Side-chain swaps in a minibinder against an AbrB/MazE/SpoVT family protein

A loop proline, just ahead of a helix rich in lysine and arginine, was the landmark of the site on the target, an AbrB/MazE/SpoVT family DNA-binding domain-containing protein from Oceanobacillus. All structures and binding effects here were computed rather than measured, and however reasonable they look, they remain predictions.

Target sequence: MKCETITLPNKRDQLTNTGIICKLNKRMTITIPKKIRKRLSLMAGDEVAISMIAKSNELIIRKVIEDTLDNKMIINEKGAIRIPIELRRFLSLENGDLFLLNLKDHGPFISLKKLSK

Starting 71-residue binder: QFFFESSEDFLKAALQIEELLKEVLAGGEDGVVPIDPEKLLKIFKKKLPKNGKKKSYEEIFEEALKEYLNQ

Backbone model:
């Protein structure tokens, strides 16, 4: 008898967890690792849209390629993005908070999930 | 919620996580927390269910990461 039959997702977003932990600094910015920025074709000066999934304490970051009402921020020369104050309030962000970086669908966008504790 | 088809699928997922993590850590960037990928993977593999799989690999990975960070 087996209860170990497992159905993998049939979408391209499987196995996108990276184990990468990003740290929020005292200026309320998060640096996207260079390897990830290259994969997503993100450069300094690029505009990114930031949205939130409150249920999972997640920030979703994607390159702006069309009009959006989401908060928009600029990637600085060090690859860092400042988190909008509204989102910092909702997530109760503090200096040193840790985020797990995930890539979805071979990285068209970044998920940053706040780690508790 | 996803369940893996076999232990081979679990191992494939764990190896993909380790590879990307090692590439990122090689960059040595200030905003990235230095993690020992082999130690994290060891904890992750310990948490893989043997019977009655109820958790996604994402949930198992987050639990392993919390354990790693509390050491």
């Amino acid at each position: 008898m087996k209860c170990e039959t497992i159905t993998l997702p049939n979408k391209r977003d499987q196995l996108t967890n990276t184990g990468i932990i990003c740290k929020l600094n005292k200026r309320m910015t998060i640096t996207i690792p260079k390897k990830i920025r290259k994969r997503l074709s993100l450069m300094a000066g690029d505009e990114v849209a930031i949205s939130m999934i409150a249920k999972s304490n997640e920030l979703i970051i994607r390159k702006v390629i069309e009009d959006t009402l989401d908060n928009k921020m600029i990637i600085n020369e060090k690859g860092a993005i400042r988190i909008p104050i509204e989102l910092r309030r909702f997530l109760s962000l503090e200096n040193g908070d840790l985020f797990l970086l995930n890539l979805k669908d071979h990285g068209p966008f970044i998920s940053l999930k706040k780690l508790s504790k | 919620q996803f369940f893996f088809e076999s232990s081979e699928d679990f191992l494939k997922a764990a190896l993909q996580i380790e590879e990307l993590l090692k590439e990122v850590l090689a960059g040595g960037e200030d905003g990235v927390v230095p993690i020992d990928p082999e130690k994290l993977l060891k904890i992750f593999k310990k948490k893989l269910p043997k019977n009655g799989k109820k958790k996604s690999y994402e949930e198992i990975f987050e639990e392993a990461l919390k354990e790693y960070l509390n050491q």

Leu20, Leu21 and Val24, in binder helix 1, covered target Thr18 to Ile20, Pro33 and Ile36. The following binder loop wrapped around that proline and made backbone hydrogen bonds with target Ile21 and Lys23, while helix 3 reached target Asn17, Leu100 and Lys113. Each candidate carried two binder swaps and was compared with the parent, the best design up to then.

Candidate 1, p.Glu5Lys with p.Glu62His, was far inferior by the score. Binder Glu5, in a loop, had touched target Ile6, and Glu62, in helix 3, had formed a salt bridge with target Lys113. No reliable complex emerged, perhaps because losing two acids and adding a lysine suited this basic target poorly. The starting design remained the parent.

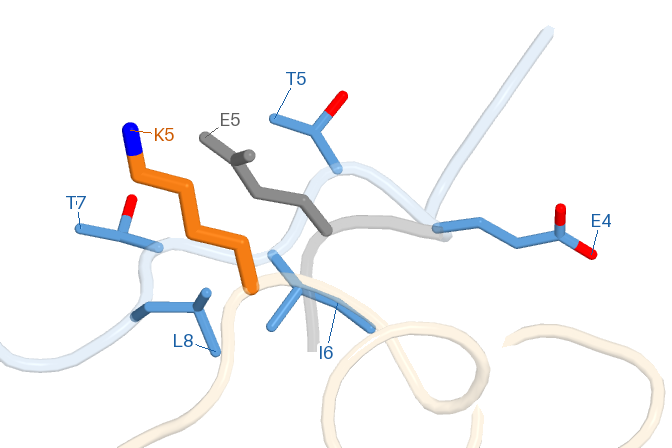
The p.Glu5Lys variant laid onto the earlier pose, with the old side chain gray, the new one orange and target Glu4 to Leu8 blue. Here and below, any dashes link polar atoms that lie close in one sampled model; the text follows the consensus of the predictions, so the two can differ.

Candidate 2, p.Glu5Ser with p.Glu29Asp, was superior by the score and became the parent. Binder Ser5 gave up target Ile6. In the binder's central loop, the shorter Asp29 kept the packing against target Pro33 and Lys34, the hydrogen bond to the Lys34 backbone and the salt bridge with Arg37. These contacts did not explain the gain.

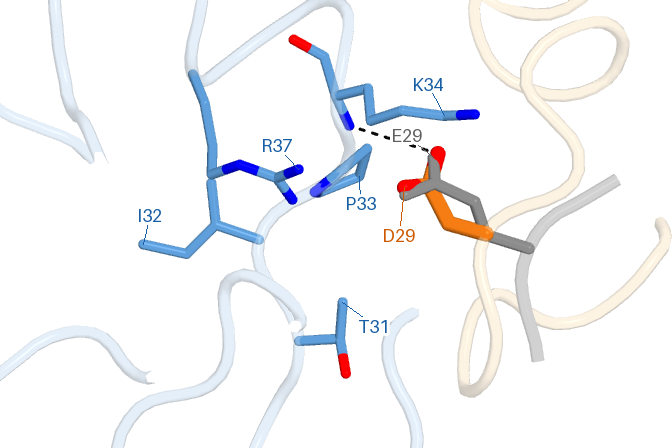
The p.Glu29Asp swap beside target Pro33, Lys34 and Arg37.

With p.Leu21Ser and p.Asp29Asn, candidate 3 proved far inferior by the score and was dropped. It could not be placed with confidence. Serine removed the hydrophobic bulk covering target Gly19 and Ile20, and asparagine removed the charge facing target Arg37, so either could have been responsible.

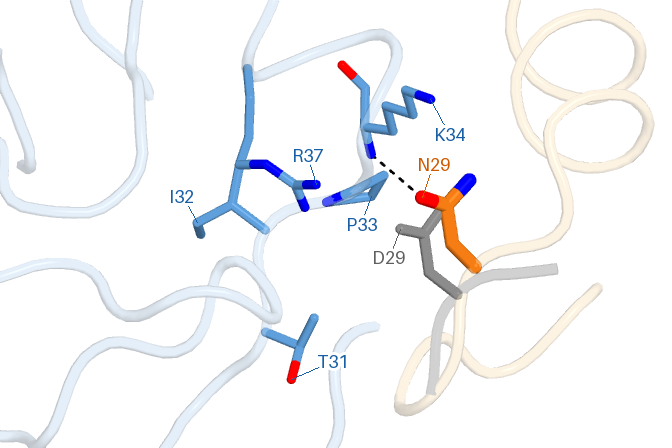
The p.Asp29Asn swap with target Thr31 to Lys34 and Arg37.

Candidate 4 combined p.Ile17Thr with p.Leu69Pro and was inferior by the score. Thr17, in binder helix 1, sat more firmly against target Thr18, but the binder shifted and helix 3 lost packing against target Lys113 and a hydrogen bond to Ser116. Proline may have disturbed that helix's end. Neither swap was kept.

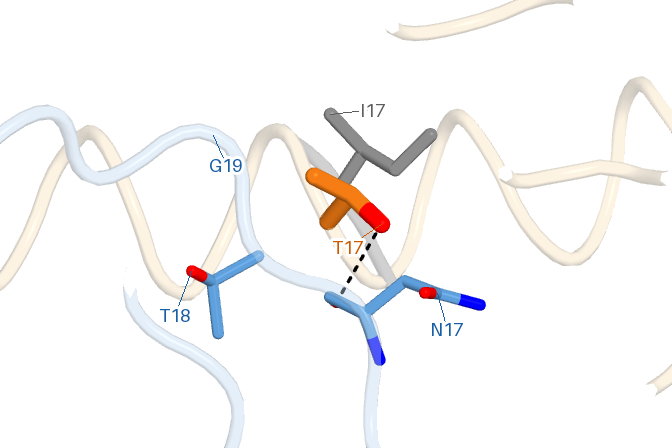
The p.Ile17Thr swap near target Asn17, Thr18 and Gly19.

The score put candidate 5, p.Leu20Phe with p.Phe61Gln, about level with the parent, which stayed. In a shifted pose, binder position 20 traded target Thr18 for Lys35 and Ile36. Binder Phe61 had rested on target Asn17 and Gly19, whereas glutamine only grazed Thr18 and Gly19. Gains and losses may have cancelled.

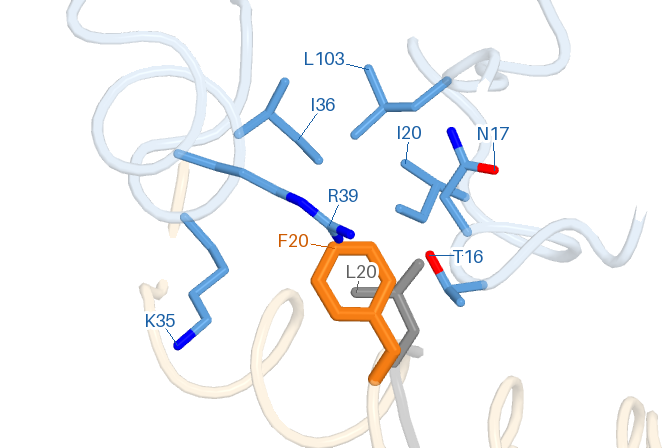
The p.Leu20Phe swap among target Ile20, Lys35, Ile36 and Arg39.

Candidate 6, p.Val24Ile with p.Glu58Gln, was far inferior by the score and was discarded, having no dependable pose. Binder Val24 had nestled among target Ile20, Pro33 and Ile36, where an extra methyl group might not have fitted. Neutralizing binder Glu58, which lay against target Asn17, could also have mattered.

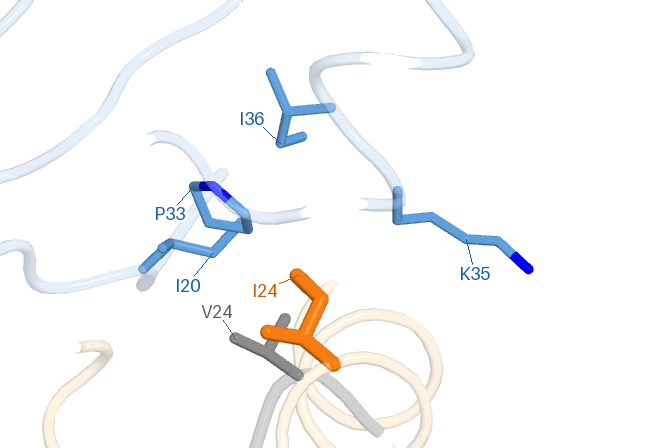
The p.Val24Ile swap among target Ile20, Pro33, Lys35 and Ile36.

Swaps p.Asp30Pro and p.Lys66Val made candidate 7 superior by the score, and both were carried forward. Binder Pro30 packed against target Thr31 in place of a backbone hydrogen bond, while Val66 gave up the bond to target Ser116. Helix 1 gained contacts with target Asn17, Thr18 and Ile36. Proline may have stiffened the loop usefully, though its effect was not isolated.

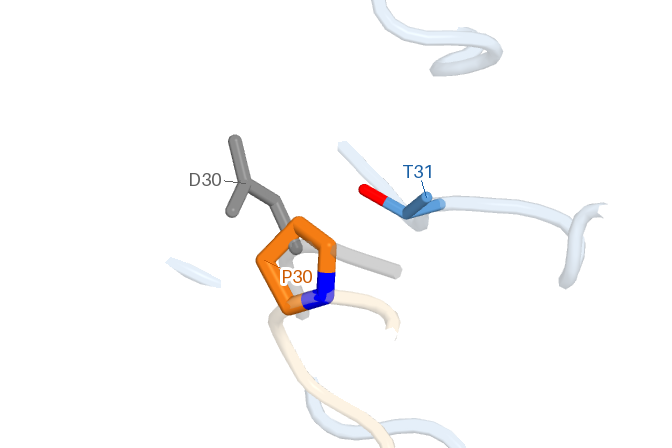
The p.Asp30Pro swap beside target Thr31.

Candidate 8, p.Leu20Asp with p.Asp29Glu, came out inferior by the score and was set aside. Binder Glu29 preserved the aspartate's contacts, but Asp20 exchanged packing against target Thr18 and Ile36 for a backbone hydrogen bond to Lys35. The binder moved, and its Val24 also left target Ile36. A carboxylate probably suited that hydrophobic surface poorly.

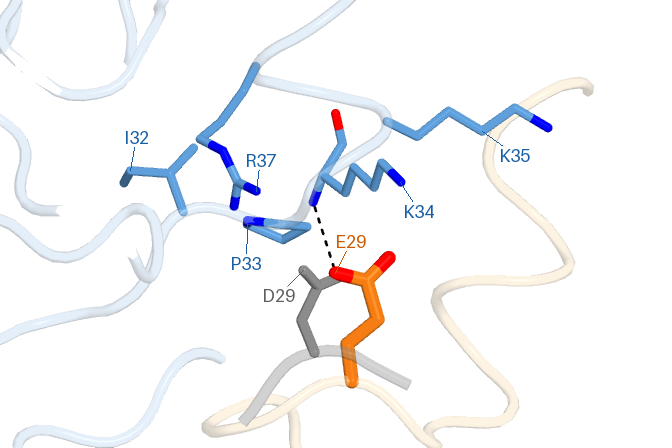
The p.Asp29Glu swap with target Ile32 to Lys35 and Arg37.

Candidate 9 carried p.Val32Ala and p.Glu59Asn and was far inferior by the score, so the parent stood. Its placement was uncertain. Binder Val32, in the loop, had leaned on target Pro33, whereas Glu59, in helix 3, had no lasting contact. Lost cover for the proline was a plausible cause, as was lost negative charge.

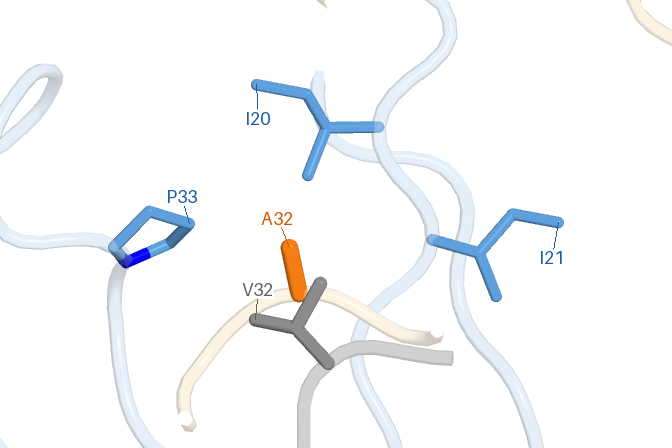
The p.Val32Ala swap near target Ile20, Ile21 and Pro33.

By the score, candidate 10, p.Phe3Leu with p.Asp29Gly, was far inferior, and it was abandoned without a credible pose. Binder Phe3 had merely brushed target Asp13, while Asp29 had engaged target Pro33 and Lys34. Glycine removed that side chain and probably loosened the loop.

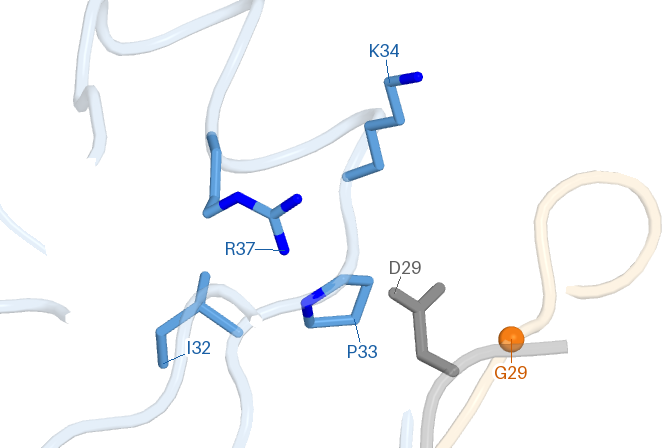
The p.Asp29Gly swap beside target Pro33, Lys34 and Arg37.

Candidate 11, p.Glu23Phe with p.Val24Ile, was far inferior by the score and was not kept. Both helix 1 positions had touched target Lys35, and phenylalanine removed an acid beside that lysine. Once again a design with isoleucine at binder position 24 had no trustworthy pose, suggesting a tight space without proving it.

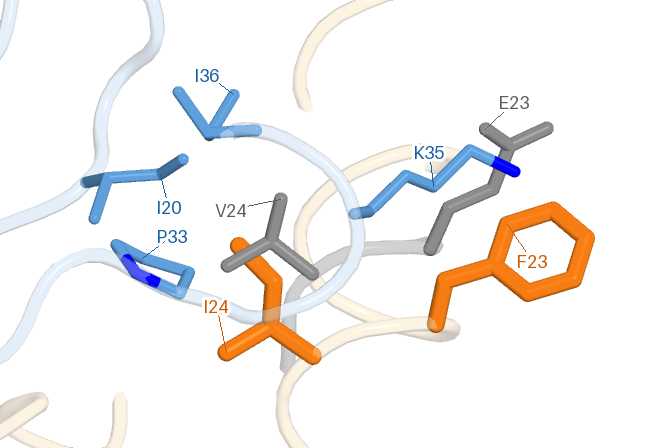
The p.Val24Ile and p.Glu23Phe swaps with target Ile20, Pro33, Lys35 and Ile36.

Pairing p.Phe4Val with p.Leu69Trp left candidate 12 inferior by the score, and the parent was retained. Binder position 4 made no stable contact either way. Near the end of helix 3, tryptophan met target Leu98 where leucine had met Ile21, possibly because the ring was too bulky for the leucine's place.

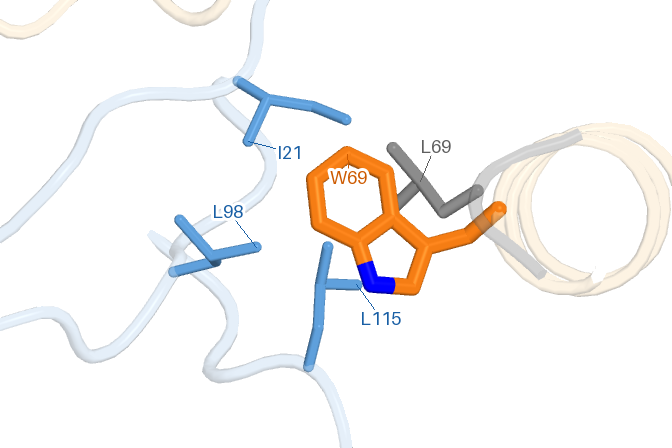
The p.Leu69Trp swap among target Ile21, Leu98 and Leu115.

Candidate 13, p.Leu20Asp with p.Asp29Gln, was far inferior by the score and was rejected. In a shifted pose, binder Asp20 formed a salt bridge with target Arg39 but left Thr18 and Ile36. Binder Gln29 only skimmed target Pro33 and Lys34 and lacked the hydrogen bond. Candidate 8 differed solely in having glutamate there and fell less, which argued for an acid at position 29.

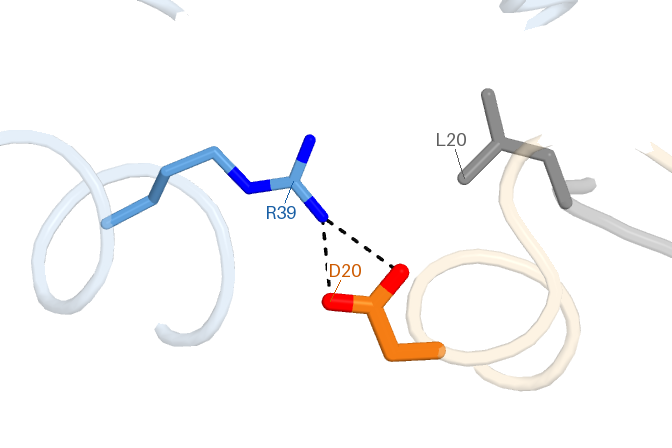
The p.Leu20Asp swap beside target Arg39, with the old binder laid onto the new pose.

Candidate 14, p.Ala13Arg with p.Glu58Asn, proved superior by the score and took over as parent. Arg13, in binder helix 1, reached target Thr16 where alanine had held no steady contact. Binder Asn58 still lay against target Asn17 and added hydrogen bonds to the backbones of Leu15 and Asn17. Its short amide seemed well matched to that strand, although either swap could have contributed.

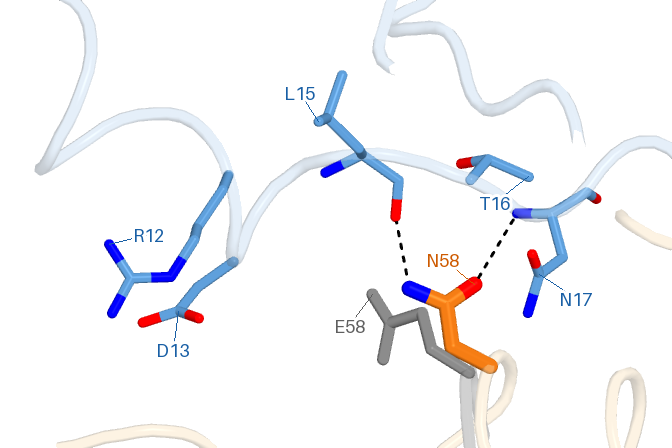
The p.Glu58Asn swap near target Leu15, Thr16 and Asn17.

With p.Ile17Leu and p.Asp29Asn, candidate 15 was inferior by the score and went no further. Binder Leu17 kept target Thr16 but lost Thr18. Binder Asn29 retained the hydrogen bond to target Lys34 but lost the packing there and the Arg37 salt bridge, again consistent with a preference for negative charge.

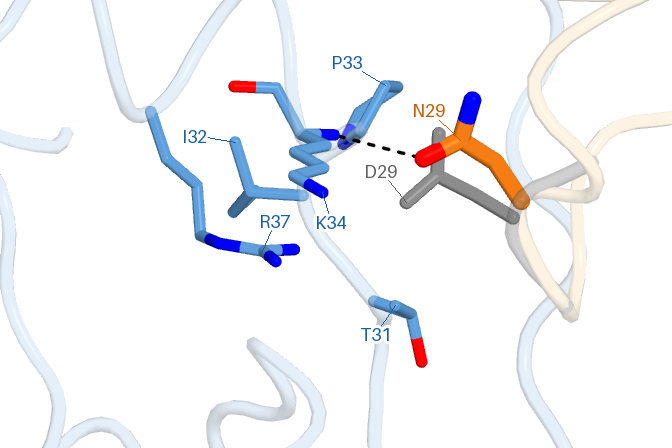
The p.Asp29Asn swap beside target Pro33, Lys34 and Arg37.

Candidate 16, p.Glu62Met with p.Leu65Met, was comparable by the score and did not replace the parent. Both helix 3 positions still touched target Leu100. Binder Met62 lost the salt bridge to target Lys113, while Met65 kept target Ile21 and added Gly19. Either the extra packing compensated or the bridge mattered little.

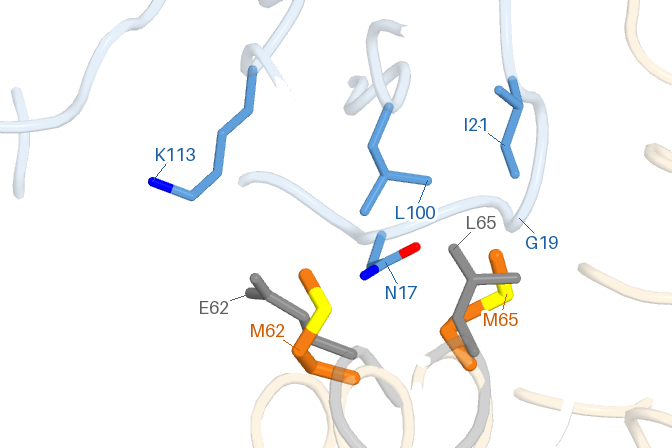
The p.Glu62Met and p.Leu65Met swaps with target Gly19, Ile21, Leu100 and Lys113.

Swaps p.Leu21Ala and p.Asn58Met left candidate 17 far inferior by the score, and neither was retained. Binder Ala21 lost target Gly19 and hardly reached Ile20. Binder Met58 touched target Asn17 without the asparagine's hydrogen bonds, and nearby contacts with target Thr16 vanished. Both helices appeared to have lost a foothold.

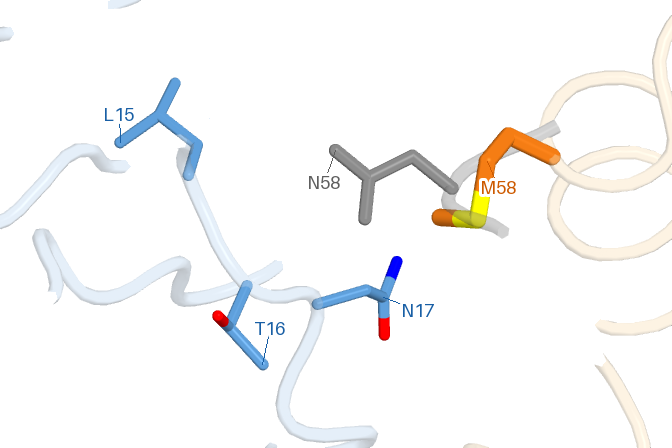
The p.Asn58Met swap beside target Leu15, Thr16 and Asn17.

Candidate 18, p.Glu19Ser with p.Leu65Ser, was superior by the score and became the parent. Position 19, in binder helix 1, had no stable contact before or after, and Ser65 only grazed target Ile21 and Leu100, which leucine had covered. The binder shifted off target Thr16, bringing its Ile17, Leu20 and Phe61 onto target Asn17, Thr18 and Leu100, respectively. The smaller side chain may have permitted this, but the contacts did not clearly explain the gain.

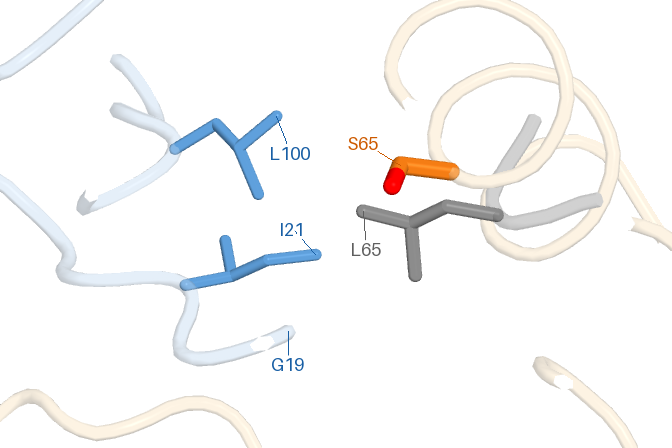
The p.Leu65Ser swap near target Gly19, Ile21 and Leu100.

Candidate 19, p.Leu20Phe with p.Phe61Tyr, was inferior by the score and was dropped. Binder Phe20 kept the leucine's contacts with target Thr18 and Ile36. Binder Tyr61 held target Asn17 but lost Gly19 and Leu100, perhaps because its hydroxyl fitted that nonpolar surface poorly.

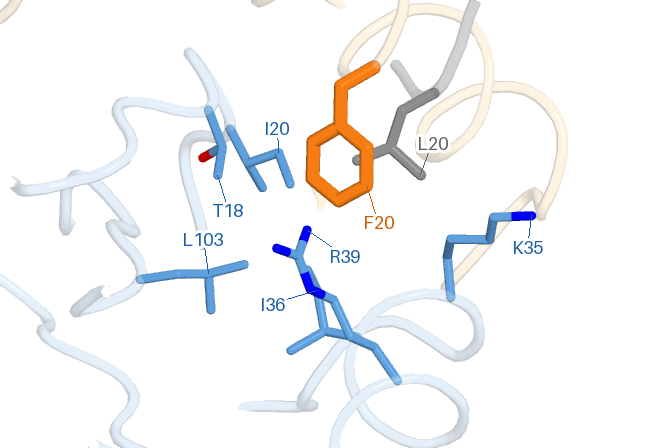
The p.Leu20Phe swap among target Thr18, Ile20, Lys35 and Ile36.

Candidate 18 was the best overall, far superior to the start by the score, with a confidently predicted interface. It carried p.Glu5Ser, p.Ala13Arg, p.Glu19Ser, p.Glu29Asp, p.Asp30Pro, p.Glu58Asn, p.Leu65Ser and p.Lys66Val.

Final sequence: QFFFSSSEDFLKRALQIESLLKEVLAGGDPGVVPIDPEKLLKIFKKKLPKNGKKKSYNEIFEEASVEYLNQ

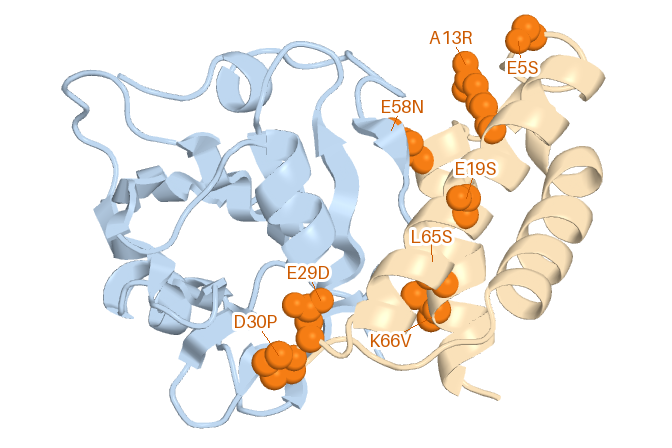
The final complex, with the target pale blue, the binder pale orange and side chains differing from the start as orange spheres.

The predictions favored aliphatic side chains in binder helix 1, with Leu20, Leu21 and Val24 covering target Thr18 to Ile20, Pro33 and Ile36. In the binder loop they favored an acid, Asp29, at the backbone of target Lys34, with Pro30 against target Thr31 and Val32 against target Pro33, while binder Gly31 and Val33 paired with the target strand. In helix 3 they favored a short amide, Asn58, bonding to target Asn17, and Phe61 over target Gly19 and Leu100; position 65 did not need bulk. Since swaps came in pairs, these preferences remained inferences. The predictions disfavored designs that neutralized binder position 29, put an acid at 20, shrank 21 or 32, enlarged Val24, or placed proline or tryptophan at 69.